# Side-chain changes in a nanobody against a bacterial toxin

The starting design was a nanobody of 121 residues, modelled against a bacterial toxin, or possibly one domain of it. Residues are numbered sequentially along each chain, without an antibody numbering scheme.

Target sequence: MKTYSWDTKKNETLKKLRGISFEEIVYYLSAGHLMDVIDNNKYPDQSIFVIEMNKYIYLVPFKETENQITLITIFKSRKATKKYLKSRK

Starting nanobody: QVQLQESGGGLVQAGGSLRLSCAASRSTLTILGANWYRQPPGMQRELVATISVRGKTDYADSVKGRFTISRDRARNTVYLQMNSLKPEDTGVYYCNAKSFDVLSGSRDRYWGQGTQVTVSS

All three binding loops met the toxin. Leu32 in CDR1 rested on the target's Leu34 and Asp36. In CDR2, Val53 also touched Asp36, while Arg54 lay against the target's Lys83 and Tyr84. The framework residue Arg73 leaned on the toxin's Met35, close to the similarly charged Arg88.

In CDR3, Lys98 formed a salt bridge with the target's Asp36 and a hydrogen bond to the backbone of Val37. Phe100 covered the toxin's Leu34, Val37 and Phe49, Val102 reached its Tyr4 and Leu29, Leu103 touched its Met1, and Arg107 engaged its Val37, Asp39 and Ser47.

Every structure here, and every verdict on whether binding rose, fell or held steady, came from computation rather than measurement. Each variant was built on and compared with the best design up to that point, called the working design. Changed positions always belong to the nanobody.

## Lys98Arg

Lys98Arg, in CDR3, was expected to enhance affinity. Arginine kept both the salt bridge to the target's Asp36 and the hydrogen bond to the Val37 backbone, and the binder's Thr30 gained contact with the toxin's Leu34. Its broad guanidinium group may bridge a carboxylate and a backbone carbonyl more comfortably than lysine's single amino group. This variant became the working design.

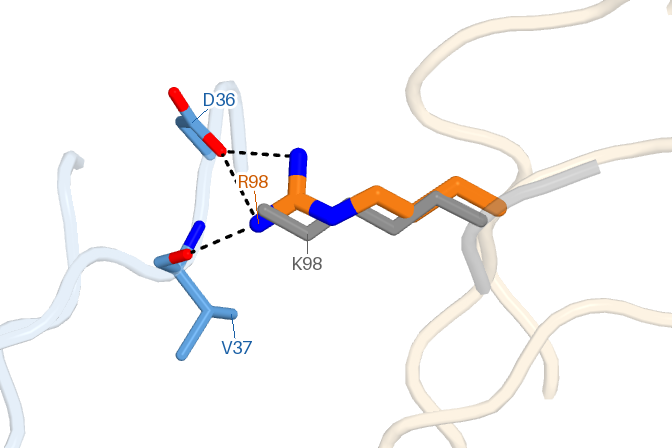
Lys98Arg beside the target's Asp36 and Val37, with the old side chain gray, the new one orange and target residues blue. The close-ups each come from a single predicted structure, whose polar contacts are dashed; a bond that most other predictions lack is treated as absent in the text.

## Ser104Asn and Gly105Glu

Together, Ser104Asn and Gly105Glu were expected to reduce affinity sharply. These CDR3 residues had only grazed the target, Ser104 at Lys2 and Glu64, and Gly105 at Glu64 and Ile69. The variant had no reliable binding pose. Glutamate may have been repelled by Glu64, or the loop may have needed glycine's flexibility. Both changes were dropped.

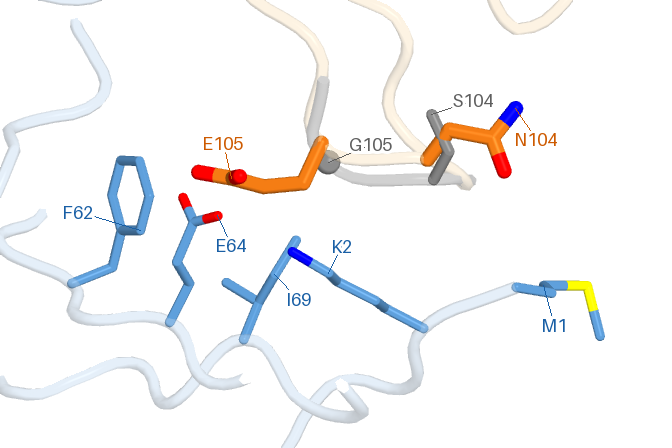
Ser104Asn and Gly105Glu near the target's Met1, Lys2, Phe62, Glu64 and Ile69.

## Thr30Asp and Arg54Tyr

Thr30Asp in CDR1 with Arg54Tyr in CDR2 was expected to reduce affinity greatly, and was not kept. Thr30 had rested on the target's Leu34, and Arg54 on Lys83 and Tyr84. No dependable complex emerged. A carboxylate beside a leucine could lose water without gaining a partner, but this pair alone could not show which change was responsible.

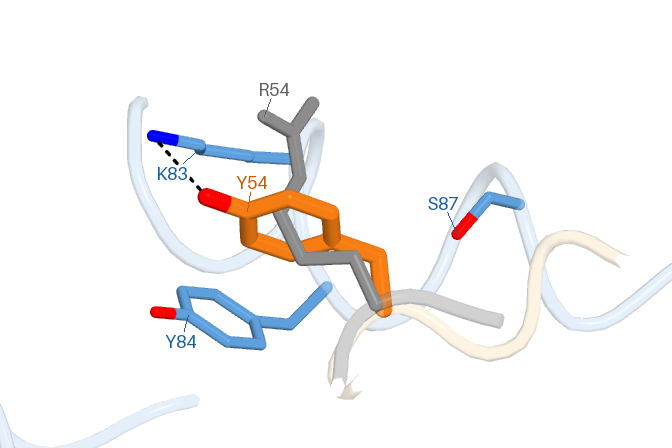
Arg54Tyr with the target's Lys83, Tyr84 and Ser87.

## Leu32Asp and Arg107Gly

A large reduction in affinity was expected from Leu32Asp and Arg107Gly. The first put a negative charge where leucine had touched the target's acidic Asp36. The second removed a side chain that lay on the toxin's Val37, paired with Asp39 and hydrogen-bonded to Ser47. Either could explain why the pose became uncertain, and neither was carried forward.

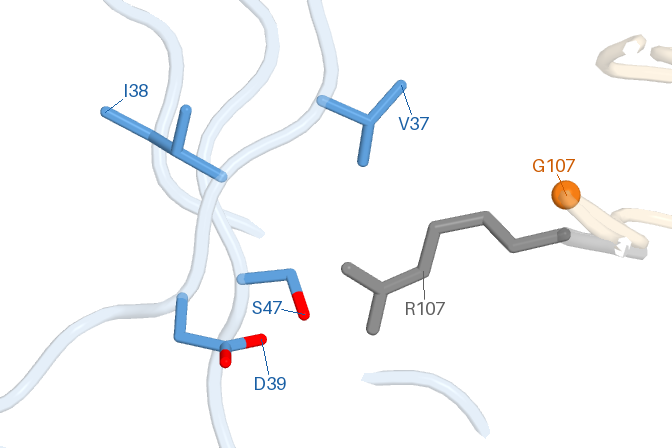
Arg107Gly, overlaid on the earlier design's pose, with the target's Val37, Ile38, Asp39 and Ser47.

## Val102Thr

On its own, Val102Thr was expected to reduce affinity. Threonine preserved the backbone hydrogen bond to the target's Tyr4 and the contact with Leu29. The two side chains have nearly the same shape, so the likely cost was a hydroxyl replacing a methyl against a hydrophobic neighbour. Valine stayed.

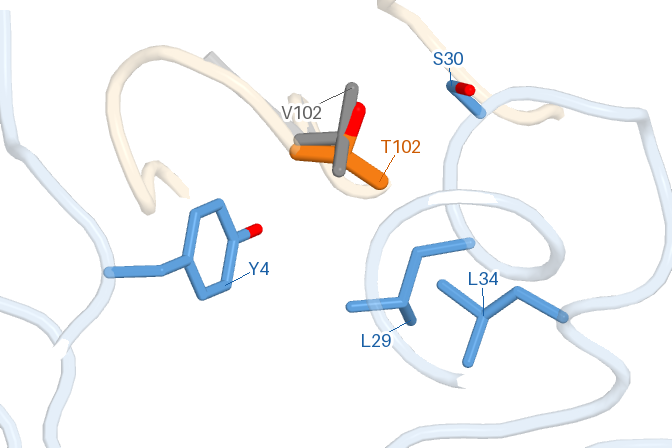
Val102Thr among the target's Tyr4, Leu29, Ser30 and Leu34.

## Arg54Tyr and Val102Ile

Combining Arg54Tyr with Val102Ile was expected to enhance affinity greatly. Arginine had held a positive charge near the target's Lys83. Tyrosine removed that repulsion, still lay against Lys83 and Tyr84, and added a hydrogen bond to Lys83 and a backbone hydrogen bond with Ser87. The binder's neighbouring Val53 now touched Tyr84 too.

Isoleucine kept valine's contacts and extended to the target's Ser30. The credit could not be divided, and both changes entered the working design. Tyrosine's showing here suggested that Thr30Asp had been the liability in its earlier pairing.

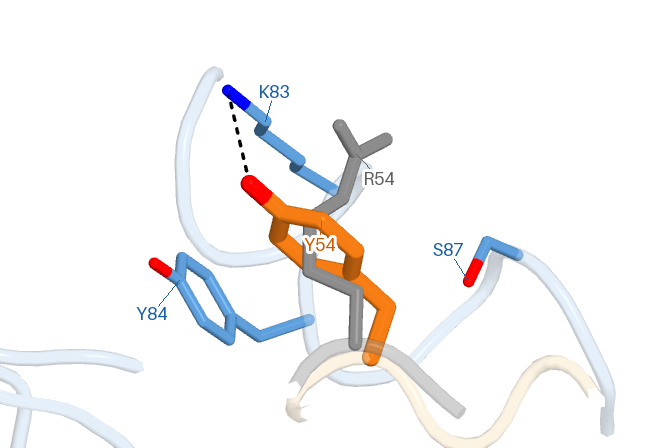
Arg54Tyr alongside the target's Lys83, Tyr84 and Ser87.

## Leu32Phe and Phe100His

Leu32Phe plus Phe100His was expected to reduce affinity severely. Leu32 had touched the target's Leu34 and Asp36, and Phe100 had covered Leu34, Val37 and Phe49. The variant could not be placed with confidence. Histidine was probably too polar for that patch, and a rigid ring at position 32 may have crowded it. The pair was discarded.

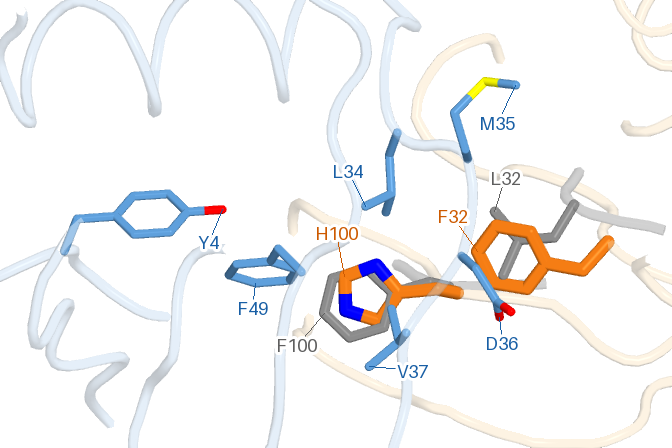
Leu32Phe and Phe100His with the target's Tyr4, Leu34, Met35, Asp36, Val37 and Phe49.

## Leu32Gln and Tyr54His

With Leu32Gln and Tyr54His, the expected reduction in affinity was again large, and the working design stood. No credible pose remained to inspect. Glutamine brought a polar amide toward the target's Leu34, while histidine offered Lys83 and Tyr84 a smaller, more polar ring. Both plausibly weakened nonpolar packing.

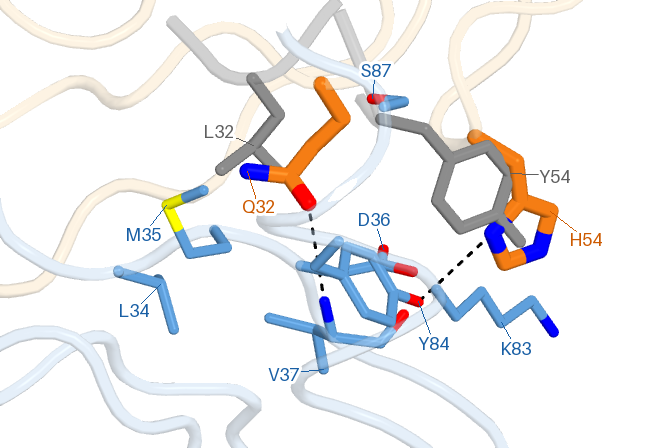
Leu32Gln and Tyr54His near the target's Leu34 to Val37, Lys83, Tyr84 and Ser87.

## Leu32Arg and Gly55Ile

Leu32Arg and Gly55Ile were expected to reduce affinity markedly, and were set aside. The pose was unresolved. Arginine might seem suited to the target's Asp36, but the binder's Arg98 already paired with it, and leucine's contact with Leu34 was at stake. Gly55 had only brushed the toxin's Arg88, so a branched residue there may have strained CDR2.

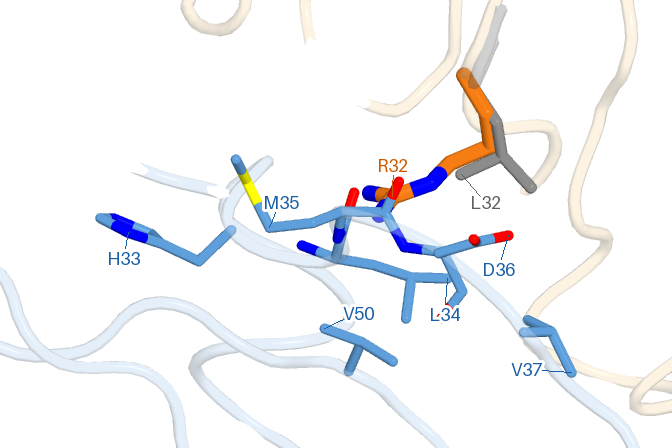
Leu32Arg, overlaid on the earlier design's pose, with the target's His33 to Val37 and Val50.

## Val53Pro and Arg109Tyr

Val53Pro in CDR2 and Arg109Tyr in CDR3 were expected to enhance affinity. Proline kept the contact with the target's Asp36 but gave up Tyr84, and the binder's Tyr54 lost its hydrogen bond to Lys83. Meanwhile, Leu32 gained the toxin's Val37, and Ile102 settled against its Tyr4. Neither residue at position 109 touched the target consistently.

This trade of contacts did not clearly explain the gain, although proline may have stiffened the loop usefully. Both changes were kept.

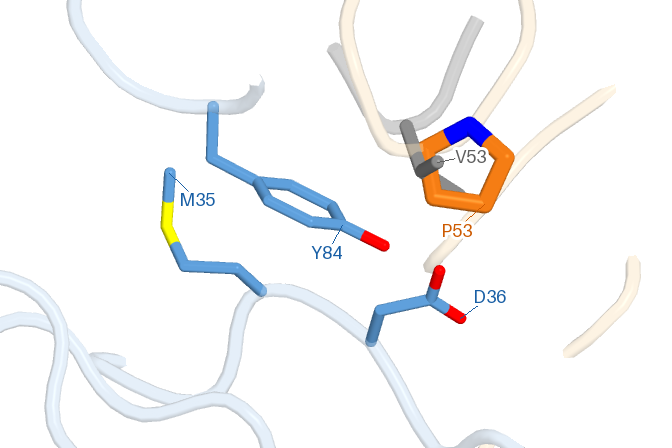
Val53Pro beside the target's Met35, Asp36 and Tyr84.

## Leu32Met and Ile102Tyr

Leu32Met with Ile102Tyr was expected to leave affinity about the same. Methionine retained the target's Leu34, Asp36 and Val37 and added Met35. Tyrosine kept the backbone hydrogen bond to Tyr4 and the contacts with Leu29 and Ser30, but stopped packing against Tyr4. Both residues offer ample nonpolar surface, which may explain the tolerance, though opposite effects could have cancelled. The working design was unchanged.

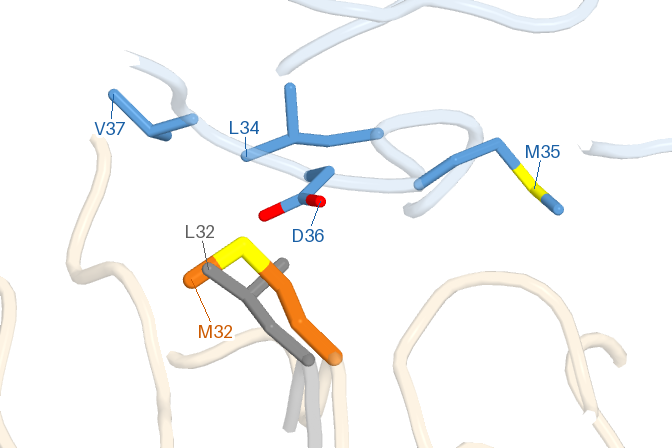
Leu32Met against the target's Leu34, Met35, Asp36 and Val37.

## Pro53Ile and Ile102Val

A steep reduction in affinity was expected for Pro53Ile and Ile102Val, so neither was adopted. Proline had touched the target's Asp36, and isoleucine its Tyr4, Leu29 and Ser30. The variant gave no trustworthy pose. Valine had been workable at position 102 earlier, which cast some suspicion on the bulkier residue at 53, without isolating it.

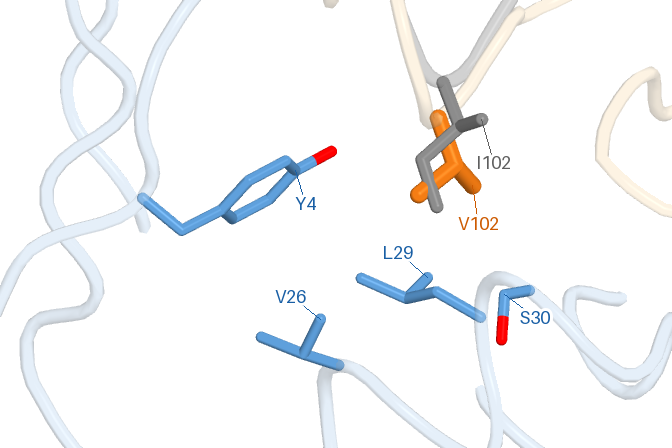
Ile102Val with the target's Tyr4, Val26, Leu29 and Ser30.

## Leu32Ile and Ile102Asn

Leu32Ile and Ile102Asn were expected to reduce affinity strongly. Ile32 still met the target's Asp36 and Val37 but lost Leu34. Asn102 only skimmed Tyr4 and Leu29, without the former backbone hydrogen bond. As with threonine, a small polar side chain seemed ill suited to position 102, though the loss at 32 may have contributed. Both were rejected.

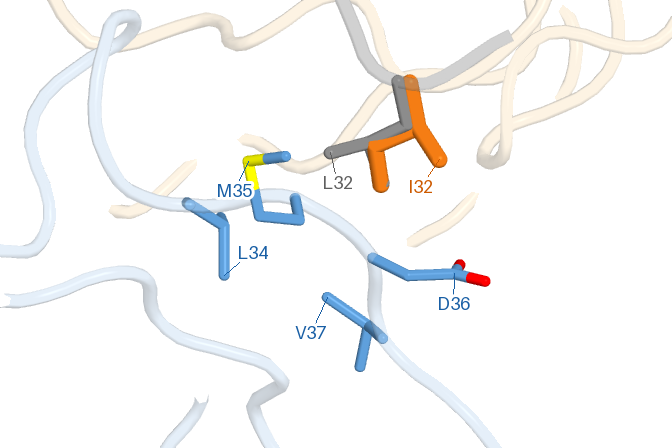
Leu32Ile facing the target's Leu34, Met35, Asp36 and Val37.

## Tyr54Phe and Ser104Asn

The pairing of Tyr54Phe and Ser104Asn was expected to reduce affinity. Phenylalanine stayed on the target's Lys83 and Tyr84 and made a backbone hydrogen bond with Ser87, while Asn104 remained peripheral, near Met1, Lys2 and Glu64. The binder's Arg107 even gained a hydrogen bond to the toxin's Val37 backbone. The contacts did not account for the decline, and the variant was dropped.

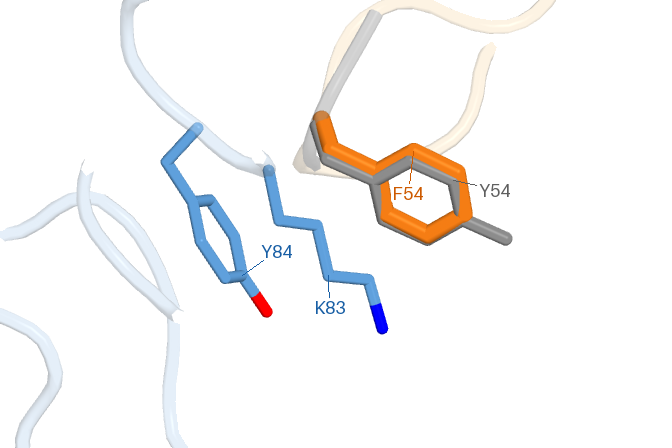
Tyr54Phe next to the target's Lys83 and Tyr84.

## Gly105Pro

Gly105Pro alone was expected to reduce affinity. Proline made firm contact with the target's Ile69, which glycine had only grazed, so added contact was not enough. Since the variant carrying glutamate here also fared poorly, the loop may need a backbone shape that glycine adopts most easily. Glycine was retained.

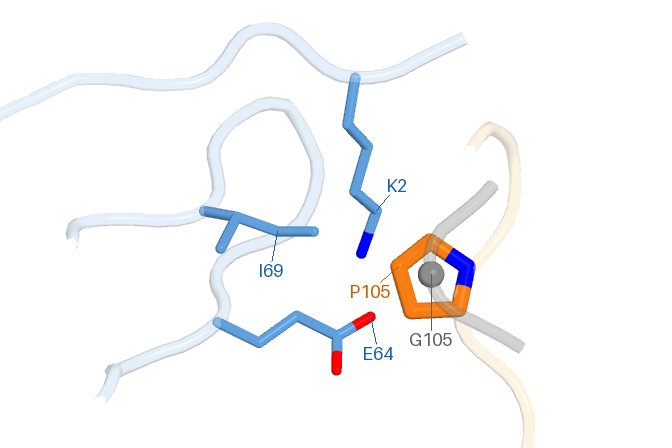
Gly105Pro near the target's Lys2, Glu64 and Ile69.

## Thr30Ile and Ser106Glu

Thr30Ile and Ser106Glu were expected to enhance affinity. Threonine by then only brushed the target's Leu29 and Leu34, whereas isoleucine lay against Ser30, Ala31 and Leu34. The binder's framework Asn76 also gained Ala31. In exchange, Phe100 lost the toxin's Leu34, and Ile102 lost its packing with Tyr4 and Ser30.

Position 106 made no lasting target contact before or after. Better hydrophobic coverage at position 30 was therefore a plausible, though unisolated, explanation. Both changes were kept.

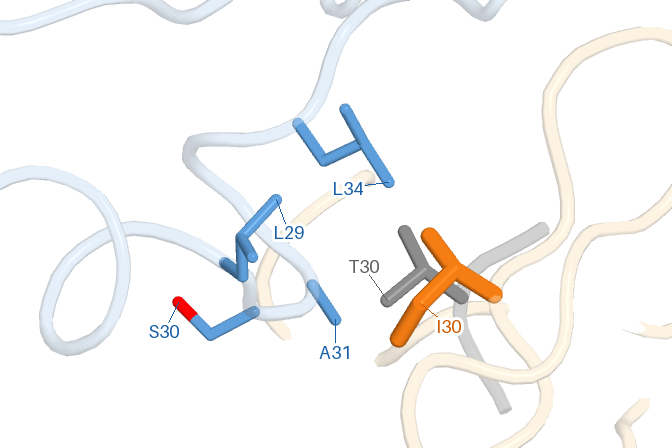
Thr30Ile with the target's Leu29, Ser30, Ala31 and Leu34.

## The resulting design

The best design overall carried Thr30Ile, Val53Pro, Arg54Tyr, Lys98Arg, Val102Ile, Ser106Glu and Arg109Tyr. It was expected to enhance affinity greatly over the start, and its interface was predicted with confidence.

Final nanobody: QVQLQESGGGLVQAGGSLRLSCAASRSTLIILGANWYRQPPGMQRELVATISPYGKTDYADSVKGRFTISRDRARNTVYLQMNSLKPEDTGVYYCNARSFDILSGERDYYWGQGTQVTVSS

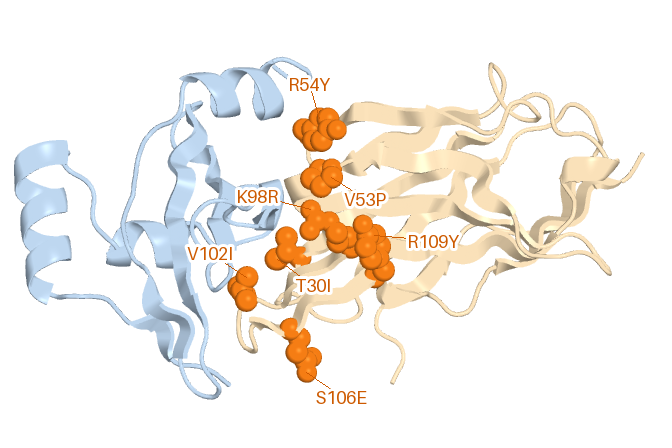
The whole final complex, with the target pale blue, the binder pale orange and side chains that differ from the start as orange spheres.

## What this target wants from a binder

The predictions favored an interface centred on the toxin's Leu34 to Val37. Arginine at binder position 98 served Asp36 and the Val37 backbone, with nonpolar residues around it: isoleucine at 30, leucine or perhaps methionine at 32, proline at 53, and phenylalanine at 100, which finally covered the target's Val37, Phe49 and Phe62.

On the flanks, they favored tyrosine at binder position 54 against the toxin's Lys83 and Tyr84, and a sizeable, largely nonpolar side chain such as isoleucine at 102 against Leu29, with its backbone bonded to Tyr4. The binder's Arg107 remained, ending with a hydrogen bond to the target's Ser47 and a salt bridge to Glu64.

The predictions argued most directly against threonine at 102 and proline at 105, where glycine was preferred. Paired changes also cautioned against aspartate at 30, charged, polar or aromatic residues at 32, histidine at 54 or 100, and asparagine at 102 or 104, although each shared the blame with a partner.